# Substitutions in a minibinder designed against TauB

The target was the taurine import ATP-binding protein TauB from Bacillota.

Target sequence: MLSVDRLCVGYRTKKANIPVVRDLSFCMESERVLAILGPSGCGKSTLIGSLAGTVPIKSGTMTVFENGNPEPLSPKTHRIGVIPQNLGLLPWKTVRDNCLLPLRLRREPVTEERRKEIREIWQALDLMPLLDRYPTQLSGGQAQRAAVARAFILRPDLLLMDEPFSALDEITRQDARELFLSLWKRRPAVAILVTHSIEEALYLGHSVFVMGKREGKILLKTENPFFGVSDPRQPEYRQIRRLLRGRLRPDEEEDE

Starting binder sequence: MSEKKKKKLRKKVKKLLKKYGGEYVDEKDVDNMTYEDMINYLMLRRLVSKDPEERKEILKILND

This is the structural model for those sequences.
């Protein structure tokens, strides 16, 4: 379980502190995906950065339950996986080297059991023939799969994704979402996905929040009955889609 | 990014490697990094580092 309590994040100018996220609170159960929808520039990436510890917070707390005990969210004690929008692959290192980099930076020995698990991740993502290639030799989908492998190889306690599919064309994007979800289901972790795509949020998120343009205000929190549904045809799907669109773009009308 | 900002960041990343170890990345590798590569590397390194002084120093670099 992840608990975020009264989180404030901003930056300073000579004149003032400018809040990007103000007084944000939410909780997540273990083994769930939260999708956060919002318009460009709303503070989604700042929220991801604060949870990752790369953006300093002004106030508030972020707590993880491990073995029933609350502990502050910390890279010292928690494995935090990140899939950034630009994928973050090092171009002069092979796919293999990129995937293993988090373990090497942790100085974590790789047992035979771990090698077997890592190979299974590479096989599931169709990366085995690509391991000795460099990122510049990959398609966008192949590079995305390499970034996914790197995140899962870490065995994250918390997985943070900043528009992880945005560089892919629409057809490739859906295939990538399906592949990500299949892998996540094998070893579920607390996951937060920020996106501007309603379809992505409804496919990948157990819950969906809509973040407003200002101060990271959450305009809507909803449970999503369509998690993992590839082609939802129920009228309830159109209803939740319309609800989310209305909060994301309040000046647009929906049919029906 | 400006070349001045990139050169300044490169110097800071190299200093970090000298102080805390390269952990699979050396100074020659840093010479090949773009500005975004260095930011991505620093973010990843901060996420996985067990050394509190290293994490604090990386955070200062990232927010400079």
């Amino acid at each position: 379980m992840l608990s975020v309590d009264r989180l404030c994040v901003g930056y300073r100018t000579k004149k003032a502190n400018i809040p990007v996220v103000r007084d944000l609170s939410f909780c997540m159960e273990s083994e769930r995906v939260l999708a956060i929808l919002g318009p460009s520039g709303c503070g989604k990436s700042t929220l991801i950065g604060s949870l990752a510890g790369t953006v300093p917070i002004k106030s508030g707390t972020m707590t993880v339950f491990e073995n029933g005990n609350p502990e502050p969210l910390s890279p010292k004690t928690h494995r935090i996986g990140v899939i950034p929008q630009n994928l973050g692959l090092l171009p002069w290192k092979t796919v293999r080297d990129n995937c293993l980099l988090p373990l090497r930076l942790r100085r974590e020995p790789v047992t035979e059991e771990r090698r077997k698990e890592i190979r299974e991740i590479w096989q599931a993502l169709d990366l085995m023939p690509l391991l000795d290639r460099y990122p510049t030799q990959l398609s966008g989908g192949q590079a995305q799969r390499a970034a996914v492998a790197r995140a899962f190889i870490l065995r994250p306690d918390l997985l943070l994704m900043d528009e992880p599919f945005s560089a892919l064309d629409e057809i490739t994007r859906q295939d990538a979402r399906e592949l990500f979800l299949s892998l996540w289901k094998r070893r579920p972790a607390v996951a937060i996905l920020v996106t501007h795509s309603i379809e992505e949020a409804l496919y990948l998120g157990h819950s969906v929040f809509v973040m407003g343009k200002r101060e990271g205000k959450i305009l809507l929190k909803t449970e999503n009955p369509f998690f993992g549904v590839s082609d939802p045809r129920q009228p309830e799907y159109r209803q939740i889609r319309r609800l989310l669109r209305g909060r994301l773009r309040p000046d647009e009308e929906e049919d029906e | 990014m400006s070349e001045k900002k990139k050169k300044k960041l490169r110097k800071k990343v190299k200093k970090l490697l000298k102080k805390y170890g390269g952990e699979y990345v050396d100074e020659k590798d840093v010479d090949n990094m773009t500005y975004e590569d260095m930011i991505n590397y620093l973010m990843l390194r901060r996420l996985v580092s067990k050394d509190p002084e290293e994490r604090k120093e990386i955070l200062k670099i990232l927010n400079d």

All structures and binding effects described here were predicted by computation, and none was measured experimentally.

Trial 1. Ser49Phe replaced a binder loop serine that only grazed target Pro75. Predicted affinity was far lower than for the starting design, which remained the incumbent. The variant could not be placed reliably on the target; the loop may have lacked room for an aromatic ring.

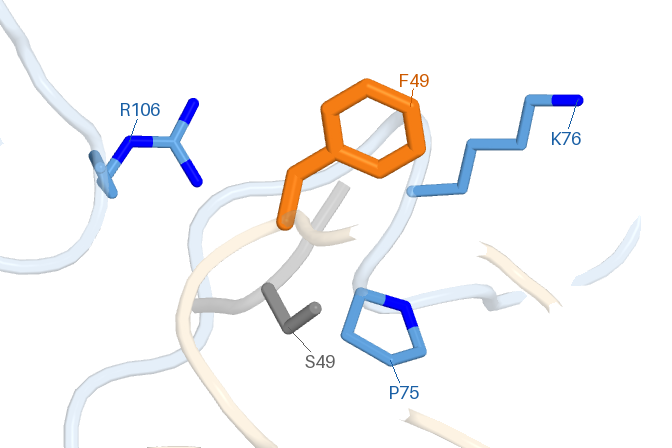
Ser49Phe near target Pro75, Lys76 and Arg106, with the old side chain in gray, the new one in orange and target residues in blue. Each close-up shows one of several predicted models, with close polar atoms joined by dashes; only those that persist from model to model count as bonds in the text.

Trial 2. Glu36Lys reversed the charge of a residue in binder helix 3 that lightly touched target Asn86. Predicted binding was essentially unchanged, and the incumbent was kept. Lysine made the same marginal contact, suggesting that the sign of the charge mattered little here.

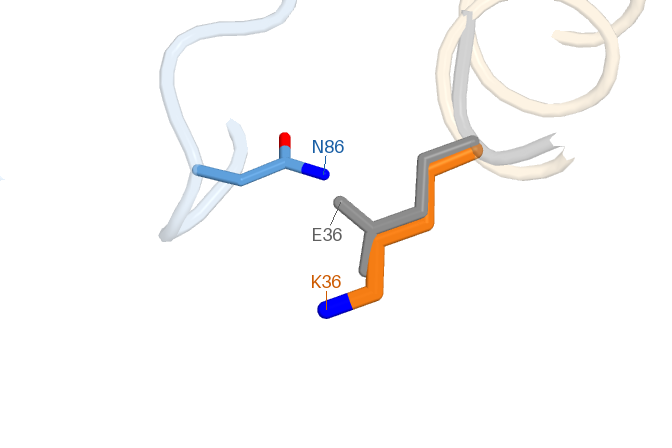
Glu36Lys beside target Asn86.

Trial 3. Asp37Ser + Arg45Lys altered two helix 3 residues, the aspartate lying against target Pro91 and Trp92 and the arginine against target Leu105. The pair was disfavored by the calculation and dropped. No dependable binding arrangement emerged. Either smaller side chain might have covered these nonpolar residues less well, but their effects were not separated.

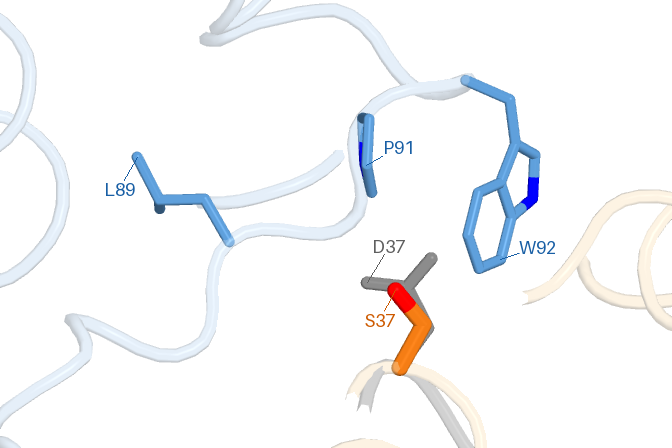
Asp37Ser with target Leu89, Pro91 and Trp92.

Trial 4. Leu62Phe enlarged a helix 4 residue that rested on target Thr54. Predicted affinity stayed about level, so leucine was retained. The ring also met Thr54. Binder Met43 gained contacts with target Val82 and Pro84, while binder Asp37 and Leu59 lost target Pro91 and Thr54, respectively, and these changes may have offset one another.

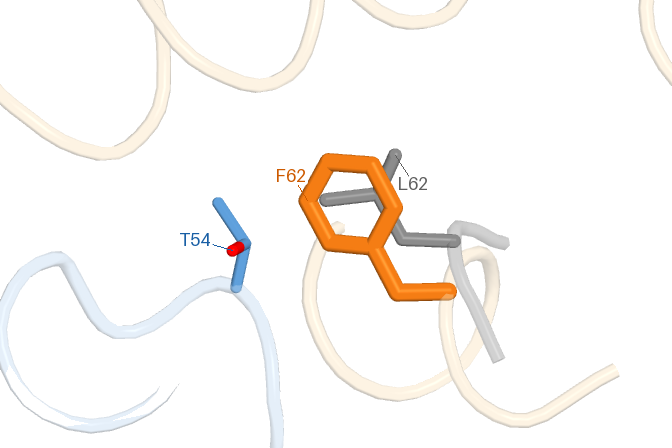
Leu62Phe beside target Thr54.

Trial 5. Met43Leu + Leu44Met exchanged neighboring side chains in helix 3. Met43 had touched target Thr54, and Leu44 a hydrophobic target patch formed by Leu101, Pro102 and Leu105. Computed binding went down, and the incumbent stood. The complex was too uncertain to assign contacts. Since both positions stayed hydrophobic, side-chain shape probably mattered at one or both.

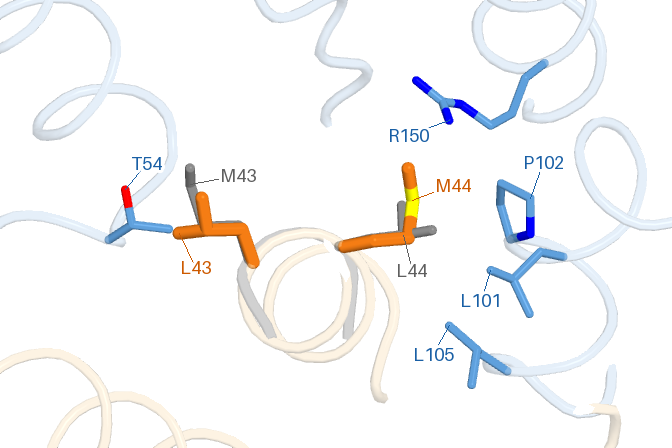
Met43Leu + Leu44Met with target Thr54, Leu101, Pro102, Leu105 and Arg150.

Trial 6. Asn40Leu + Arg46Tyr replaced two polar helix 3 residues, which were hydrogen-bonded to target Asn86 and the backbone of target Gly53, respectively. The calculation showed no clear preference, and neither substitution was kept. Leu40 lay against target Pro84 and Gly88, and Tyr46 against target Gly53, Thr54 and Pro75. Added packing may have compensated for the lost hydrogen bonds, although contacts elsewhere also changed.

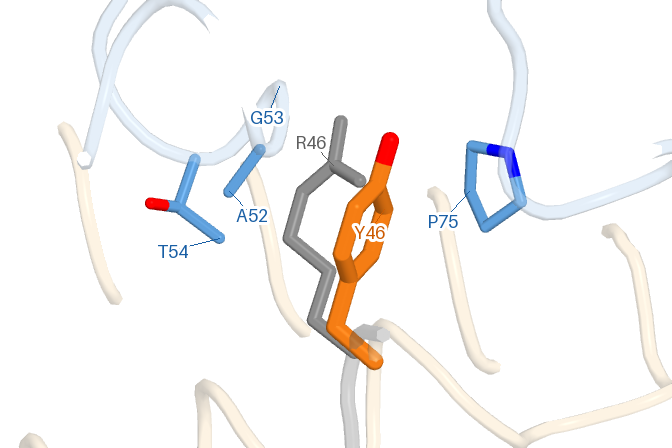
Arg46Tyr with target Ala52, Gly53, Thr54 and Pro75.

Trial 7. Arg55Ser shortened a helix 4 side chain that lay along target Pro75 and Lys76. Predicted binding was about the same, and the incumbent remained. Serine made no lasting contact with the target, implying that the arginine's packing had contributed little overall.

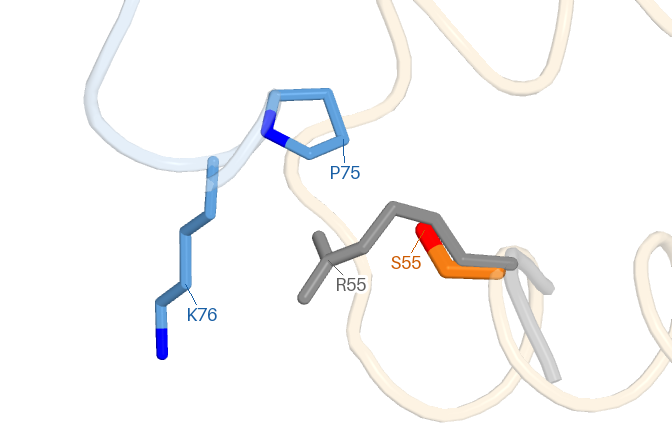
Arg55Ser near target Pro75 and Lys76.

Trial 8. Leu59Phe changed a helix 4 residue that touched Thr54 and Pro56 in a target loop. Computed binding went up sharply, and the variant became the incumbent. Phenylalanine spanned target Gly53, Thr54, Val55 and Pro56. Binder Asn63 gained a hydrogen bond to the target Thr54 backbone, though binder Arg46 lost its packing against target Gly53. The broad, flat ring probably covered this loop more fully than leucine could.

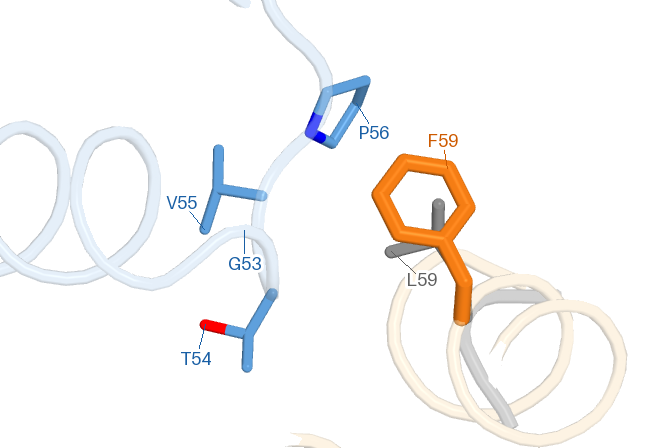
Leu59Phe with target Gly53, Thr54, Val55 and Pro56.

Trial 9. Val48Leu + Leu62Ala altered helices 3 and 4. Val48 had sat among target Pro102, Leu105, Arg106 and Leu154, with a backbone hydrogen bond to Arg106, while Leu62 had touched target Thr54. Predicted binding was greatly reduced, and the pair was discarded. No trustworthy model of the complex resulted. Crowding at binder position 48 and lost packing at 62 were both plausible causes.

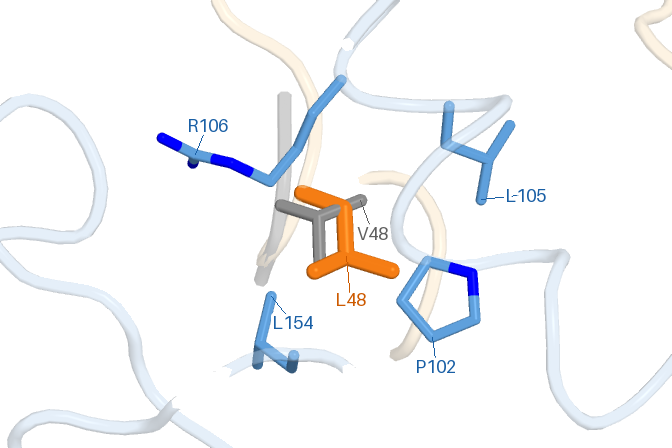
Val48Leu with target Pro102, Leu105, Arg106 and Leu154.

Trial 10. Lys50Pro replaced a loop lysine that lay against target Arg106 despite their shared positive charge. The modelled interface deteriorated, and lysine was retained. Proline still touched Arg106, but the backbone hydrogen bond between binder Val48 and that arginine disappeared. Proline's constrained backbone may have distorted the loop, outweighing any relief from repulsion.

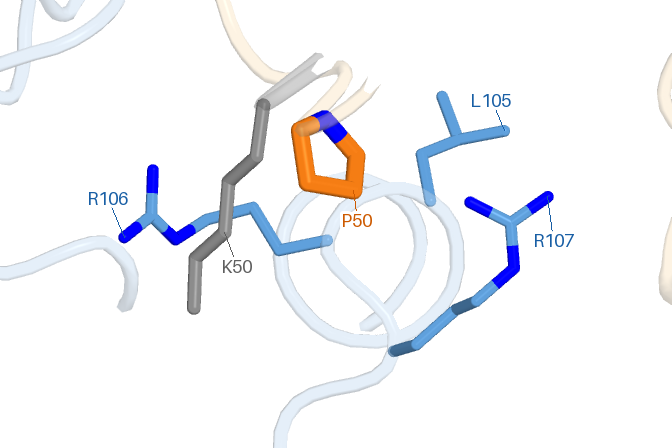
Lys50Pro near target Leu105, Arg106 and Arg107.

Trial 11. Leu47Thr changed a helix 3 residue that contacted target Ala52 and the target strand residues Ile80 and Val82. Predicted affinity was much higher, and the substitution joined Leu59Phe in the incumbent. Threonine kept only the Ile80 contact, binder Val48 lost target Leu154, and binder Arg45 approached the like-charged target Arg107. These contacts did not explain the gain, although a smaller side chain may have eased crowding.

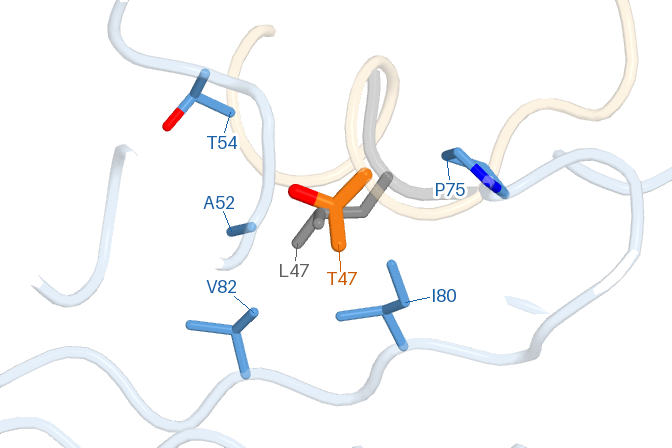
Leu47Thr with target Ala52, Thr54, Pro75, Ile80 and Val82.

Trial 12. Thr47Leu + Lys50Ile replaced the threonine on target Ile80 and the loop lysine beside target Arg106. The calculation strongly disfavored the pair, leaving the incumbent in place. The binder's position could not be established. Restoring leucine probably undid the preceding gain, but the share due to Ile50 was unknown.

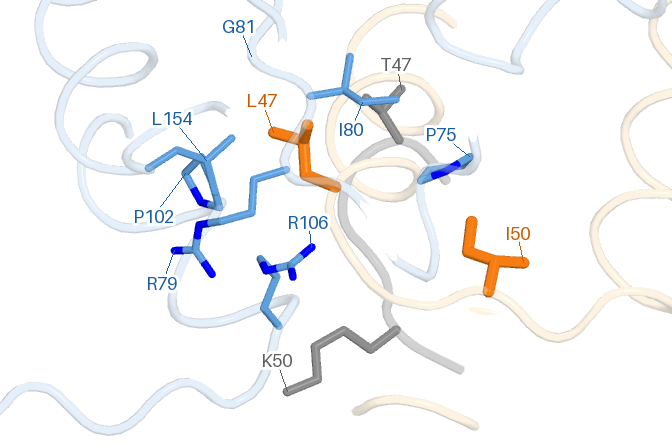
Thr47Leu + Lys50Ile with target residues including Pro75, Ile80, Pro102, Arg106 and Leu154.

Trial 13. Tyr24Gln + Arg45Phe altered a binder loop and helix 3. Tyr24 had contacted target Asp97, Leu101 and Arg104, with a hydrogen bond to Arg104 and a backbone hydrogen bond to target Lys93; Arg45 had touched target Leu105. Computed binding went down steeply, and the pair was rejected. The binder shifted, leaving Gln24 just brushing target Trp92 and Lys93 and placing Phe45 on target Leu90, Leu101 and Leu105. Target Arg107 lost its hydrogen bond with binder Tyr20 and its salt bridge with binder Glu23. This rearrangement probably cost more than the new packing supplied, and either substitution could have driven it.

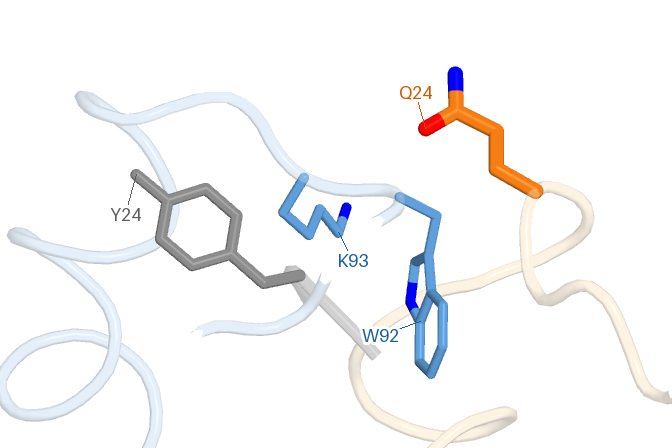
Tyr24Gln near target Trp92 and Lys93, with the old binder superimposed on the new pose.

Trial 14. Val48Leu + Leu62Phe enlarged the valine lying against target Pro102, Leu105 and Arg106 and the leucine on target Thr54. Predicted affinity was far lower, and the incumbent stood. Both new residues preserved those contacts and Leu48 added target Leu154, but binder Phe59 lost target Thr54 and Val55, a possible reason for the decline. Val48Leu was suspect because it also featured in trial 9. However, Leu62Phe had proved neutral only before Phe59 was present, so neither could be singled out.

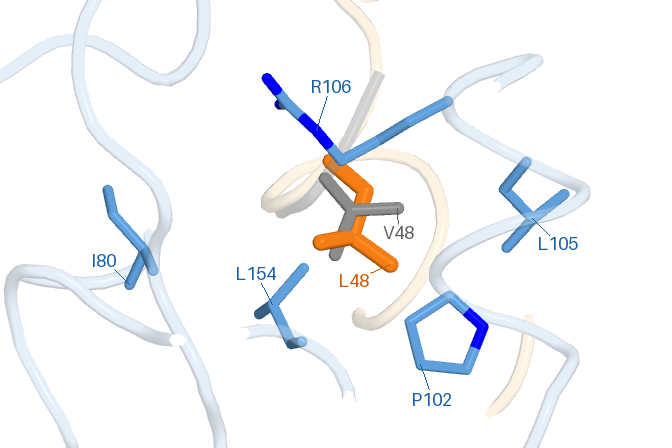
Val48Leu with target Ile80, Pro102, Leu105, Arg106 and Leu154.

Trial 15. Glu54Gln neutralized a helix 4 residue that had no persistent target contact. Predicted binding was effectively unchanged, and glutamate was kept. Glutamine likewise did not engage the target, consistent with a peripheral position in this design.

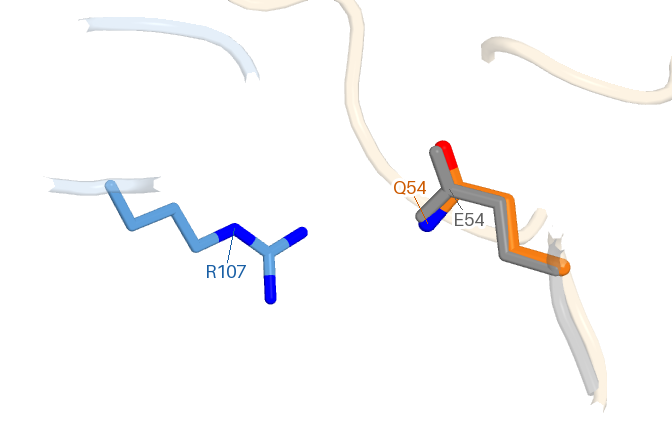
Glu54Gln shown with target Arg107.

Trial 16. Glu23Leu + Tyr24Gly replaced adjacent loop residues. Glu23 had touched target Arg104 and formed a salt bridge with target Arg107, while the Tyr24 side chain had lain against target Asp97, Leu101 and Arg104. The modelled interface improved, and both substitutions entered the incumbent. Leu23 rested on target Leu105 and Arg107, and Gly24 preserved the backbone hydrogen bond to target Lys93. Binder Glu54 now formed a salt bridge with Arg107, binder Thr47 hydrogen-bonded to the target Ala52 backbone, and binder Leu44 regained target Pro102. Nonpolar packing and a more flexible loop may together have let the binder settle better.

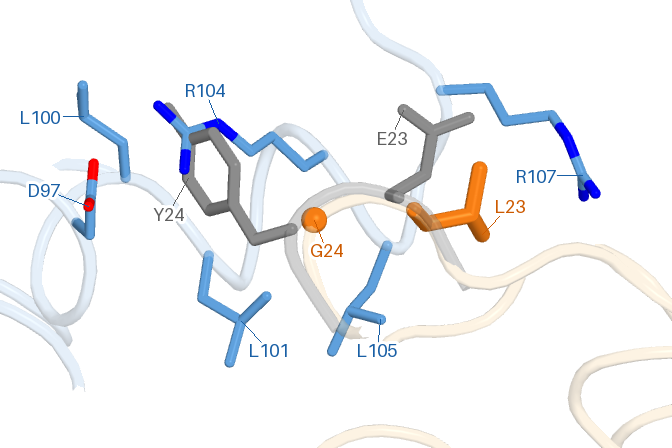
Glu23Leu + Tyr24Gly with target Asp97, Leu100, Leu101, Arg104, Leu105 and Arg107.

Trial 17. Thr47Val exchanged a hydroxyl for a methyl group in a residue that touched target Ala52 and Ile80 and hydrogen-bonded to the Ala52 backbone. Computed binding held about steady, and threonine was retained. Valine contacted target Ile80 and Val82 without that hydrogen bond. The compact, β-branched shape common to both residues therefore seemed more important than polarity.

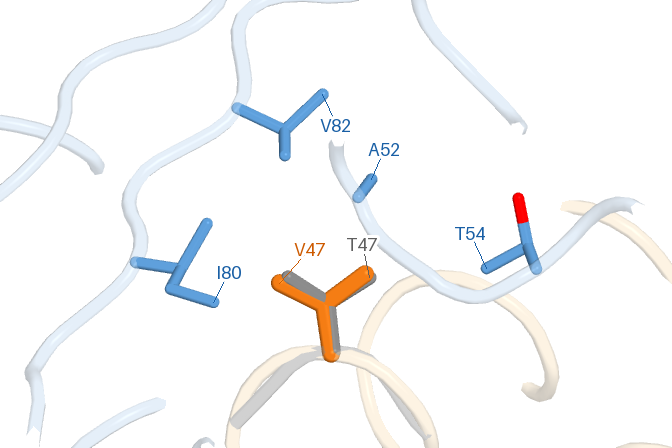
Thr47Val with target Ala52, Thr54, Ile80 and Val82.

The best design overall carried Glu23Leu + Tyr24Gly + Leu47Thr + Leu59Phe. Its predicted binding was greatly improved over the starting design, and its interface was modelled with confidence.

Final binder sequence: MSEKKKKKLRKKVKKLLKKYGGLGVDEKDVDNMTYEDMINYLMLRRTVSKDPEERKEIFKILND

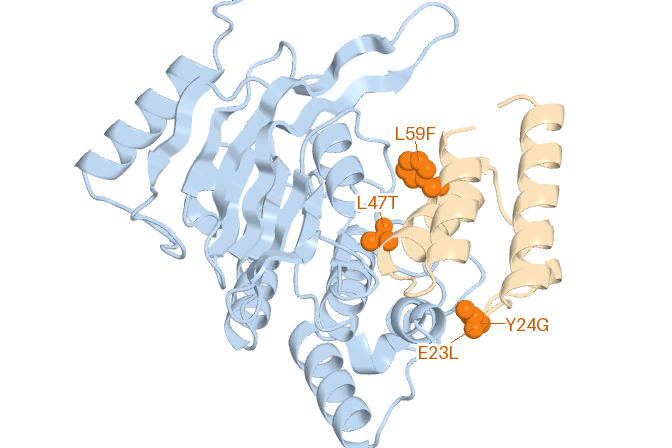
The final complex, with the target in pale blue, the binder in pale orange and side chains that differ from the start as orange spheres.

In the final model, binder helix 3 carried much of the interface. Its Tyr41, Leu44, Arg45 and Val48 covered the target's hydrophobic patch around Leu101, Pro102 and Leu105, while binder Asp29, Met33 and Asp37 surrounded target Trp92. The predictions most clearly favored an aromatic ring at binder position 59, across the target loop from Gly53 to Pro56, and a small β-branched residue at 47, facing target Ile80. They also favored binder Leu23 and Gly24 as a pair, with the backbone hydrogen bond to target Lys93 intact. Binder positions 36, 54 and 55 tolerated the substitutions tried, although Glu54 acquired its salt bridge only afterward.

The predictions argued against leucine at binder position 47, phenylalanine at 49 and proline at 50, suggesting that the end of helix 3 and the following loop had little tolerance for bulk or backbone constraint. Paired changes that enlarged binder Val48, swapped Met43 and Leu44, or replaced Arg45 were also disfavored, although the individual substitutions responsible were not isolated.